User: My target is the N-terminal domain of rat glutathione S-transferase alpha-1: GKPVLHYFNARGRMECIRWLLAAAGVEFDEKFIQSPEDLEKLKKDGNLMFDQVPMVEIDGMKLAQTRAILNYIATKYDLYG

My starting binder is a nanobody: QLQLQESGPGLVKPSETLSLTCTVSGGSVLSSGYEDGWIRQPPGKGLEWIGHIDSSGITSYNPSLENRVTISVDTSKNQFSLKLSSVTAADTAVYYCARLATSRPVRLHRGQGTLVTVSS

Predicted complex (target, then binder):
Amino acid sequence: GKPVLHYFNARGRMECIRWLLAAAGVEFDEKFIQSPEDLEKLKKDGNLMFDQVPMVEIDGMKLAQTRAILNYIATKYDLYG
Amino acid sequence: QLQLQESGPGLVKPSETLSLTCTVSGGSVLSSGYEDGWIRQPPGKGLEWIGHIDSSGITSYNPSLENRVTISVDTSKNQFSLKLSSVTAADTAVYYCARLATSRPVRLHRGQGTLVTVSS
């Protein structure tokens, strides 16, 4: 399925991921964290590695940490020059 | 038809400021529903988002670069620009200006790219 991006409804650290996916022509869905309860549910359900966002659901994984996410996307979509 | 064209020097000396301009045709800078910005690709490495400016003039930058980067707009020339200060050889890359449409599906238009080499 499509990658799913989890972050606050804000630009922040997710912007580099959105821009990179868009540059690769990859459609994605976004789920915004709109309240402390939304964040706590993600943490409680074990969806957040290191209890952090941004988190990207991709290939059955729930990746965290911006640099790791960017490296995975670049490798998967062959974005290295 | 939307077109984005990068311009600026292809060679910059270490410690100096890299300066590029993107001329927009077929659309206007600071347009609602769009973000205008810069990405780069160092040789043999992946794409890196540098930053962008939204329709309200608010900038957002890659945290790894934010203390060295400025993105600005000149509405009279329908241009937006990149300045990256204190460059080193690590800043050698193909630089692309780009426009991201923020409505779904999210889409990106980019220019042809321009190689900037940082060298003595």

Where do they meet?

Expert: The nanobody covers the target helix bearing Glu15, Trp19, Ala22 and Ala23, and reaches target Arg11, Phe28 and Glu30. Numbering runs sequentially along each chain. All structures and binding effects here are computed rather than measured, so they may be mistaken.

User: What happens with p.Glu35Ile and p.Asp54Ile in the binder?

Expert: Glu35 in CDR1 hydrogen-bonds to target Trp19 near the like-charged Glu15, while Asp54 in CDR2 forms a salt bridge with target Arg11. The variant is predicted to bind worse. No reliable pose emerges; losing those polar contacts may outweigh any relief from repulsion.

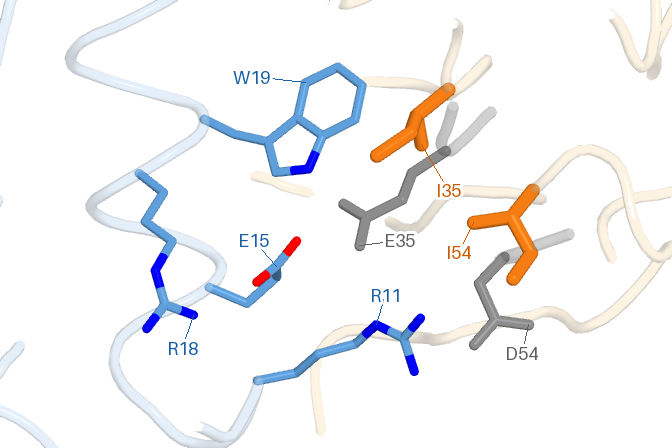
Changes p.Glu35Ile and p.Asp54Ile (old side chains gray, new orange) beside target Arg11, Glu15, Arg18 and Trp19 (blue). Only one of the repeated predictions is pictured each time, with dashes for its possible hydrogen bonds; the text goes by what most predictions agree on, which may be fewer bonds.

User: And p.Leu108Trp?

Expert: Leu108 in CDR3 rests against target Trp19, Ala22 and Ala23. The modelled interaction gets weaker. The binder's placement becomes uncertain, perhaps because tryptophan is too bulky to lie against this helix.

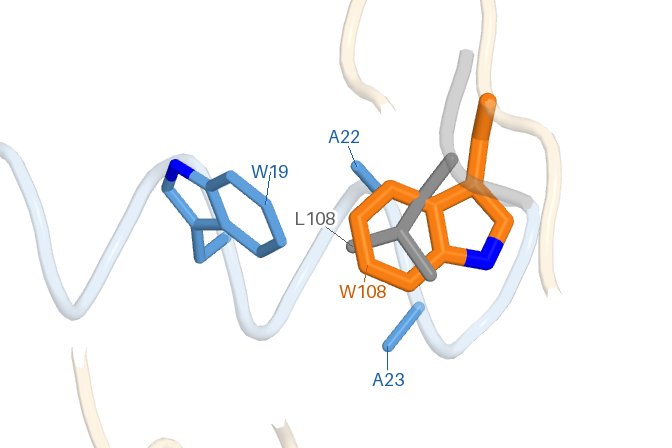
Change p.Leu108Trp with target Trp19, Ala22 and Ala23.

User: What about p.Ser28Leu?

Expert: Ser28 in CDR1 makes no lasting target contact. Predicted binding is about the same. Leucine makes none either, so its hydrophobic surface presumably goes unused.

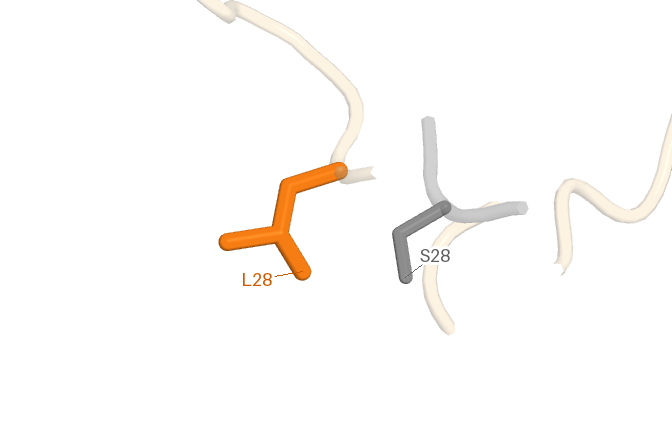
Change p.Ser28Leu, with no target residue nearby.

User: How does p.Leu100Asn fare?

Expert: Leu100 in CDR3 lies against target Trp19. The change is predicted to impair binding. There is no dependable pose, and a polar amide probably covers the indole ring less well than leucine does.

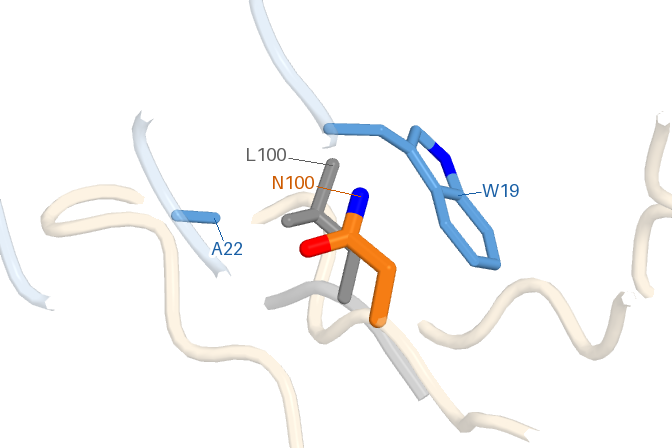
Change p.Leu100Asn with target Trp19 and Ala22.

User: And p.Ala98Val with p.Leu100Ile?

Expert: Both CDR3 residues touch target Trp19. This variant is predicted to bind worse, with no settled pose. Both replacements branch close to the backbone and may fit the ring poorly, though either could be responsible.

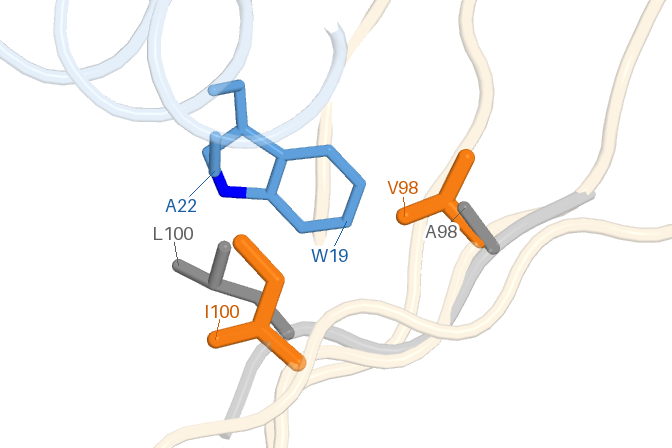
Changes p.Ala98Val and p.Leu100Ile, overlaid on the earlier pose, with target Trp19 and Ala22.

User: What does p.Gly37Ile do?

Expert: Gly37 in CDR1 only grazes target Trp19. The modelled interaction weakens, and the pose is uncertain. Having no side chain, glycine may leave room that the target's ring needs.

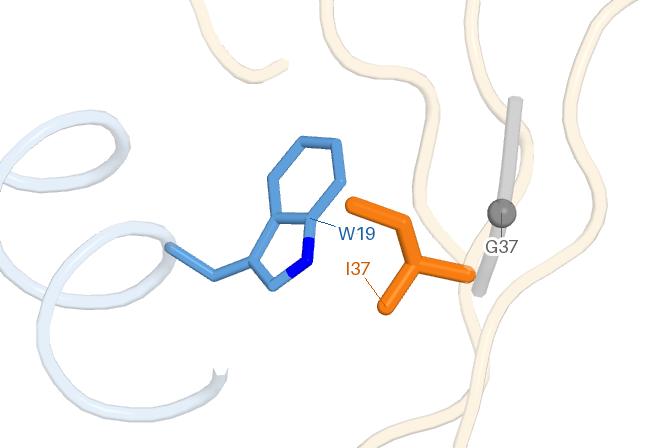
Change p.Gly37Ile with target Trp19.

User: What about p.Leu108Phe?

Expert: Leu108 covers target Trp19, Ala22 and Ala23. Predicted binding holds level, so leucine stays. Phenylalanine covers the same residues, while binder Arg104 gains a salt bridge to target Glu30 and binder Val106 leaves target Phe28, possibly an even trade.

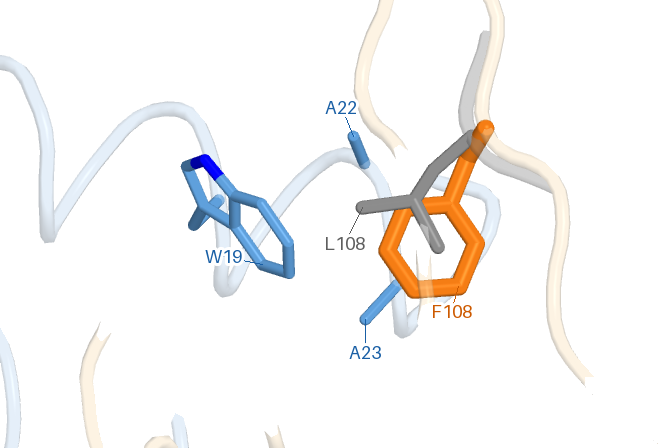
Change p.Leu108Phe with target Trp19, Ala22 and Ala23.

User: And p.Arg107Leu?

Expert: Arg107 in CDR3 has no consistent target partner. The modelled interaction is essentially unchanged. Leucine finds no partner either, suggesting that this side chain contributes little.

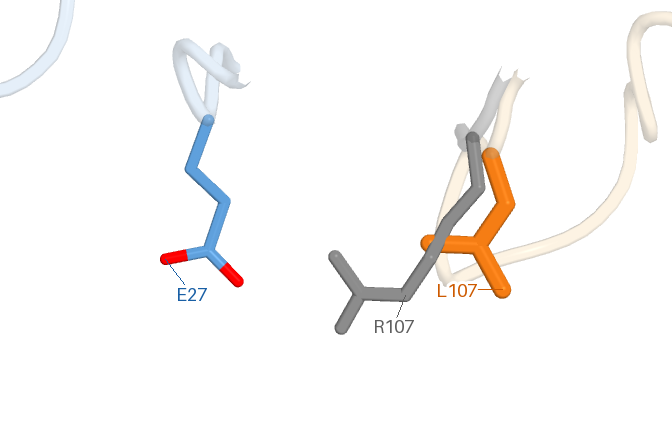
Change p.Arg107Leu with target Glu27.

User: How about p.Thr59Pro?

Expert: Thr59 in CDR2 forms no stable contact with the target. The variant is predicted to bind about as well. Proline also stays clear, and the loop seems to tolerate its rigidity.

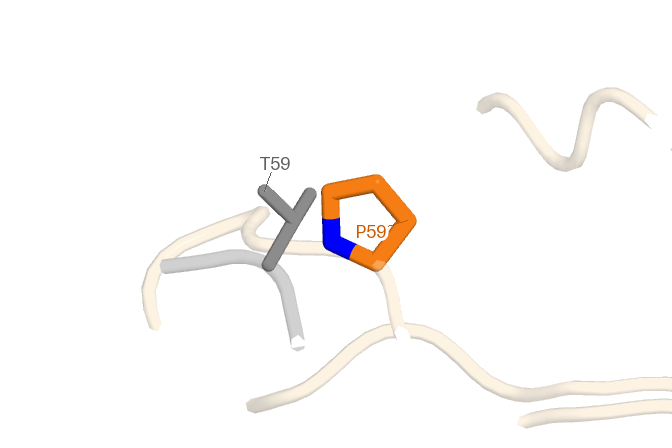
Change p.Thr59Pro, with no target residue nearby.

User: What of p.Gly37Ala with p.Asp54Ile?

Expert: Gly37 brushes target Trp19, and Asp54 pairs with target Arg11. Together the changes are predicted to impair binding. With no trustworthy pose, crowding of the ring and loss of the salt bridge are both plausible causes.

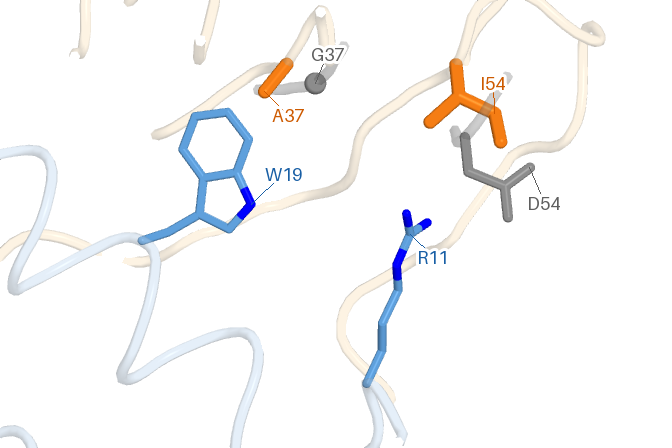
Changes p.Gly37Ala and p.Asp54Ile with target Arg11 and Trp19.

User: And p.Pro105Tyr with p.Leu108Lys?

Expert: In CDR3, Pro105 skims target Glu27, and Leu108 sits on target Trp19, Ala22 and Ala23. The modelled interaction gets weaker, without a clear pose. Burying lysine's charge on that nonpolar patch may be costly, but the tyrosine could also contribute.

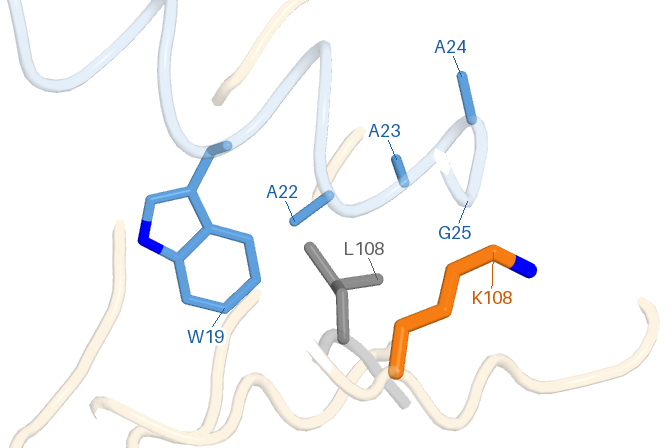
Change p.Leu108Lys with target Trp19, Ala22, Ala23, Ala24 and Gly25.

User: What about p.Ser60Asp with p.Arg104His?

Expert: Ser60 in CDR2 just reaches target Arg11, and Arg104 in CDR3 hydrogen-bonds to the backbone of target Glu30. The variant is predicted to bind better and replaces the starting design as the current lead. Asp60 rests against target Arg11. His104 lies along target Phe28, Asp29 and Glu30, hydrogen-bonding to Glu30 and the Phe28 backbone. Either the acid near arginine or the ring's closer fit could explain the gain.

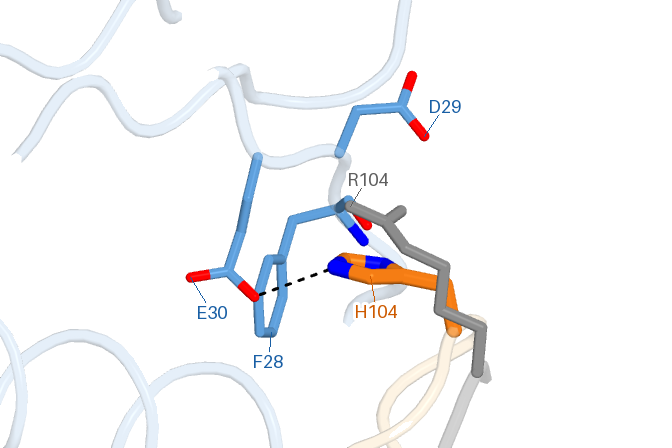
Change p.Arg104His with target Phe28, Asp29 and Glu30.

User: From there, what does p.Ala98Trp do?

Expert: Ala98 sets its methyl group against target Trp19. The variant is predicted to bind far worse. No credible pose remains, probably because so large a side chain takes the space that the target's ring occupies.

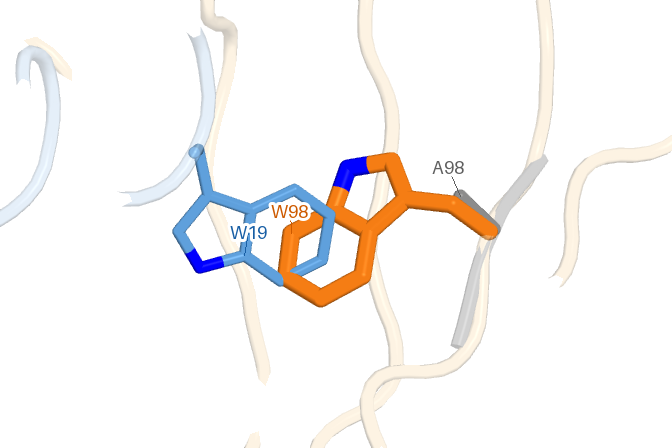
Change p.Ala98Trp, overlaid on the earlier pose, with target Trp19.

User: And p.His52Tyr?

Expert: His52 in CDR2 touches target Glu15 and Trp19, hydrogen-bonding to the latter. The change is predicted to improve binding and joins the current lead. Tyrosine touches both without that hydrogen bond, so its larger ring may simply fit better. Elsewhere, binder Leu47 meets target Leu79, and binder His104 leaves target Asp29.

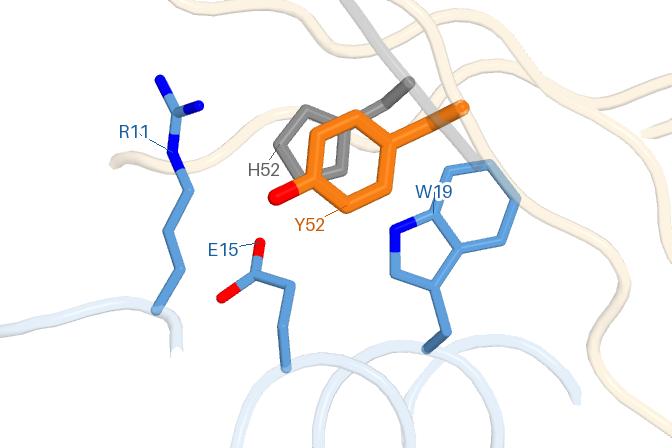
Change p.His52Tyr with target Arg11, Glu15 and Trp19.

User: How does p.Tyr52Phe compare?

Expert: Tyr52 leans on target Glu15 and Trp19. Predicted binding is similar, and tyrosine stays. Phenylalanine keeps both contacts and adds target Arg11, suggesting that the hydroxyl is dispensable.

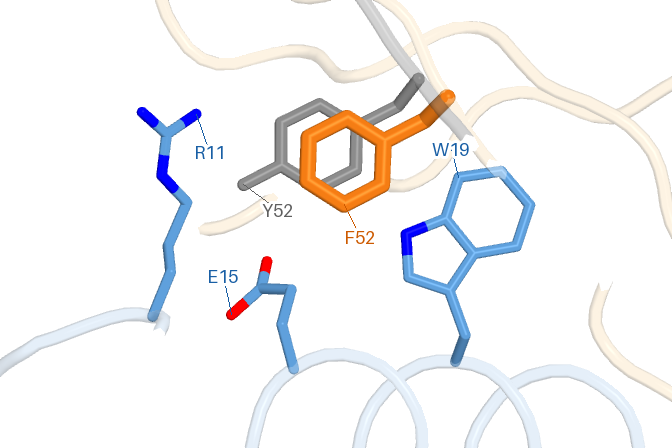
Change p.Tyr52Phe with target Arg11, Glu15 and Trp19.

User: What about p.His104Lys?

Expert: His104 lies against target Phe28 and Glu30 and hydrogen-bonds to Glu30. The modelled interaction stays about as strong, and histidine is kept. Lysine only grazes Glu30, and binder Leu47 loses target Leu79. The contacts don't explain why these losses cost so little.

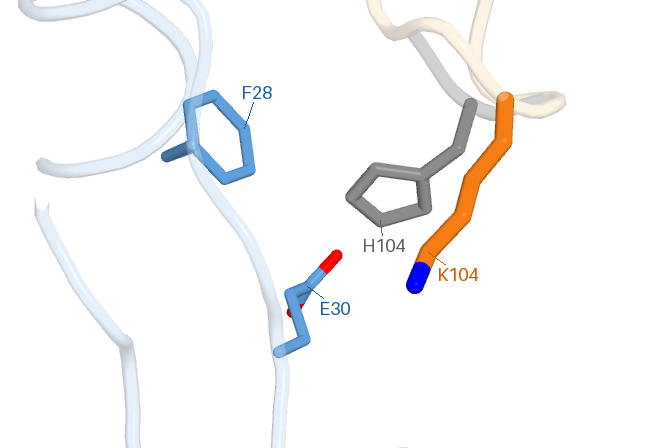
Change p.His104Lys with target Phe28 and Glu30.

User: And p.Leu108Phe on the current lead?

Expert: Leu108 still contacts target Trp19, Ala22 and Ala23. The modelled interaction gets stronger, making this the current lead. Phenylalanine keeps those partners. In the binder's framework, Tyr96 and Arg110 now meet target Leu79 and Arg110 hydrogen-bonds to the target Tyr80 backbone, while Gln41 loses its bond to the Leu79 backbone. As this change is neutral in the starting design, its benefit probably depends on the changes adopted since.

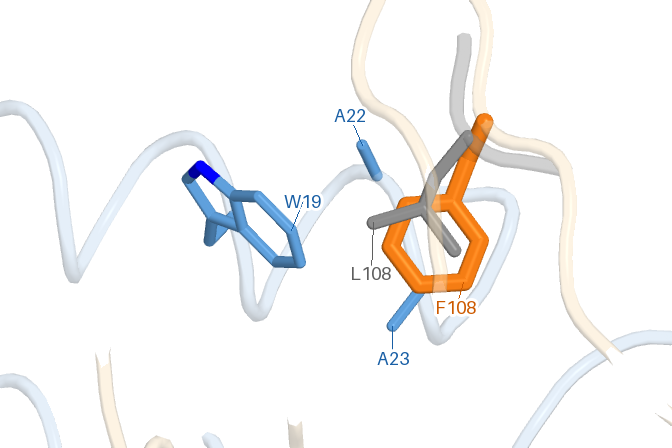
Change p.Leu108Phe with target Trp19, Ala22 and Ala23.

User: What does p.Tyr52His do here?

Expert: Tyr52 sits against target Glu15 and Trp19. The variant is predicted to bind far worse, so tyrosine remains. Histidine touches both, but the pose shifts. Binder Glu35 loses its packing against these two residues, and binder Tyr96 leaves target Leu79. Binder Trp49 gains contact with target Glu15, and binder Gln41 and Lys45 hydrogen-bond to the target backbone at Leu79 and Gly81, respectively. The larger ring may hold the whole nanobody in a more favorable orientation.

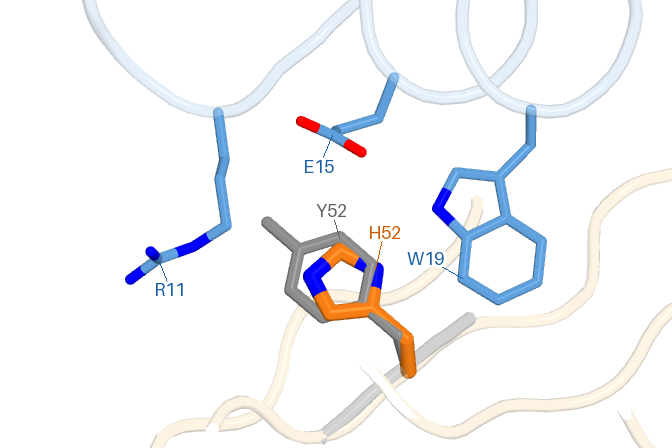
Change p.Tyr52His, with the old binder overlaid on the new pose, beside target Arg11, Glu15 and Trp19.

User: Which design comes out best?

Expert: The one carrying p.His52Tyr, p.Ser60Asp, p.Arg104His and p.Leu108Phe: QLQLQESGPGLVKPSETLSLTCTVSGGSVLSSGYEDGWIRQPPGKGLEWIGYIDSSGITDYNPSLENRVTISVDTSKNQFSLKLSSVTAADTAVYYCARLATSHPVRFHRGQGTLVTVSS

It is predicted to bind far better than the start, and its interface is modelled with confidence.

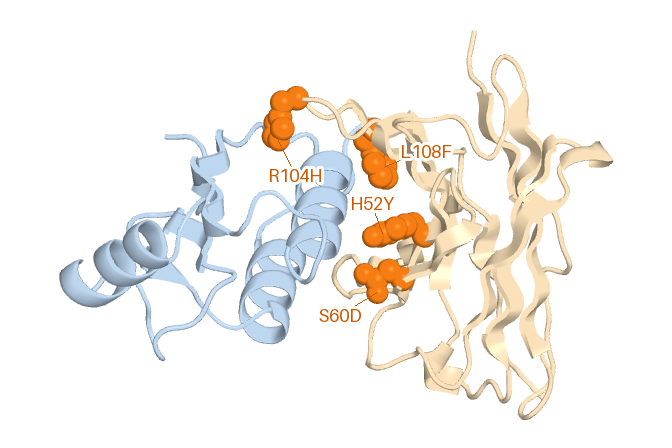
The final complex, target pale blue and binder pale orange, with side chains that differ from the start as orange spheres.

User: So what does this target want from a binder?

Expert: The predictions favor a snug, largely hydrophobic enclosure for target Trp19, built from binder Ile39, Trp49, Tyr52, Ala98, Leu100 and Phe108. They favor tyrosine or phenylalanine at 52, leucine at 100, the small Gly37 and Ala98, and phenylalanine at 108 once the other changes are present.

Around that core, binder Glu35 and Asp54 pair with target Arg11, although neither acid is tested alone. Binder Leu47, Tyr96 and Arg110 gather around target Leu79. Binder His104 and Val106 cover target Phe28, though lysine serves about as well at 104.

The predictions disfavor bulk at binder positions 37 and 98, asparagine at 100, tryptophan at 108 and histidine at 52. The changes at binder positions 28, 59 and 107, which lack lasting target contacts, make little predicted difference.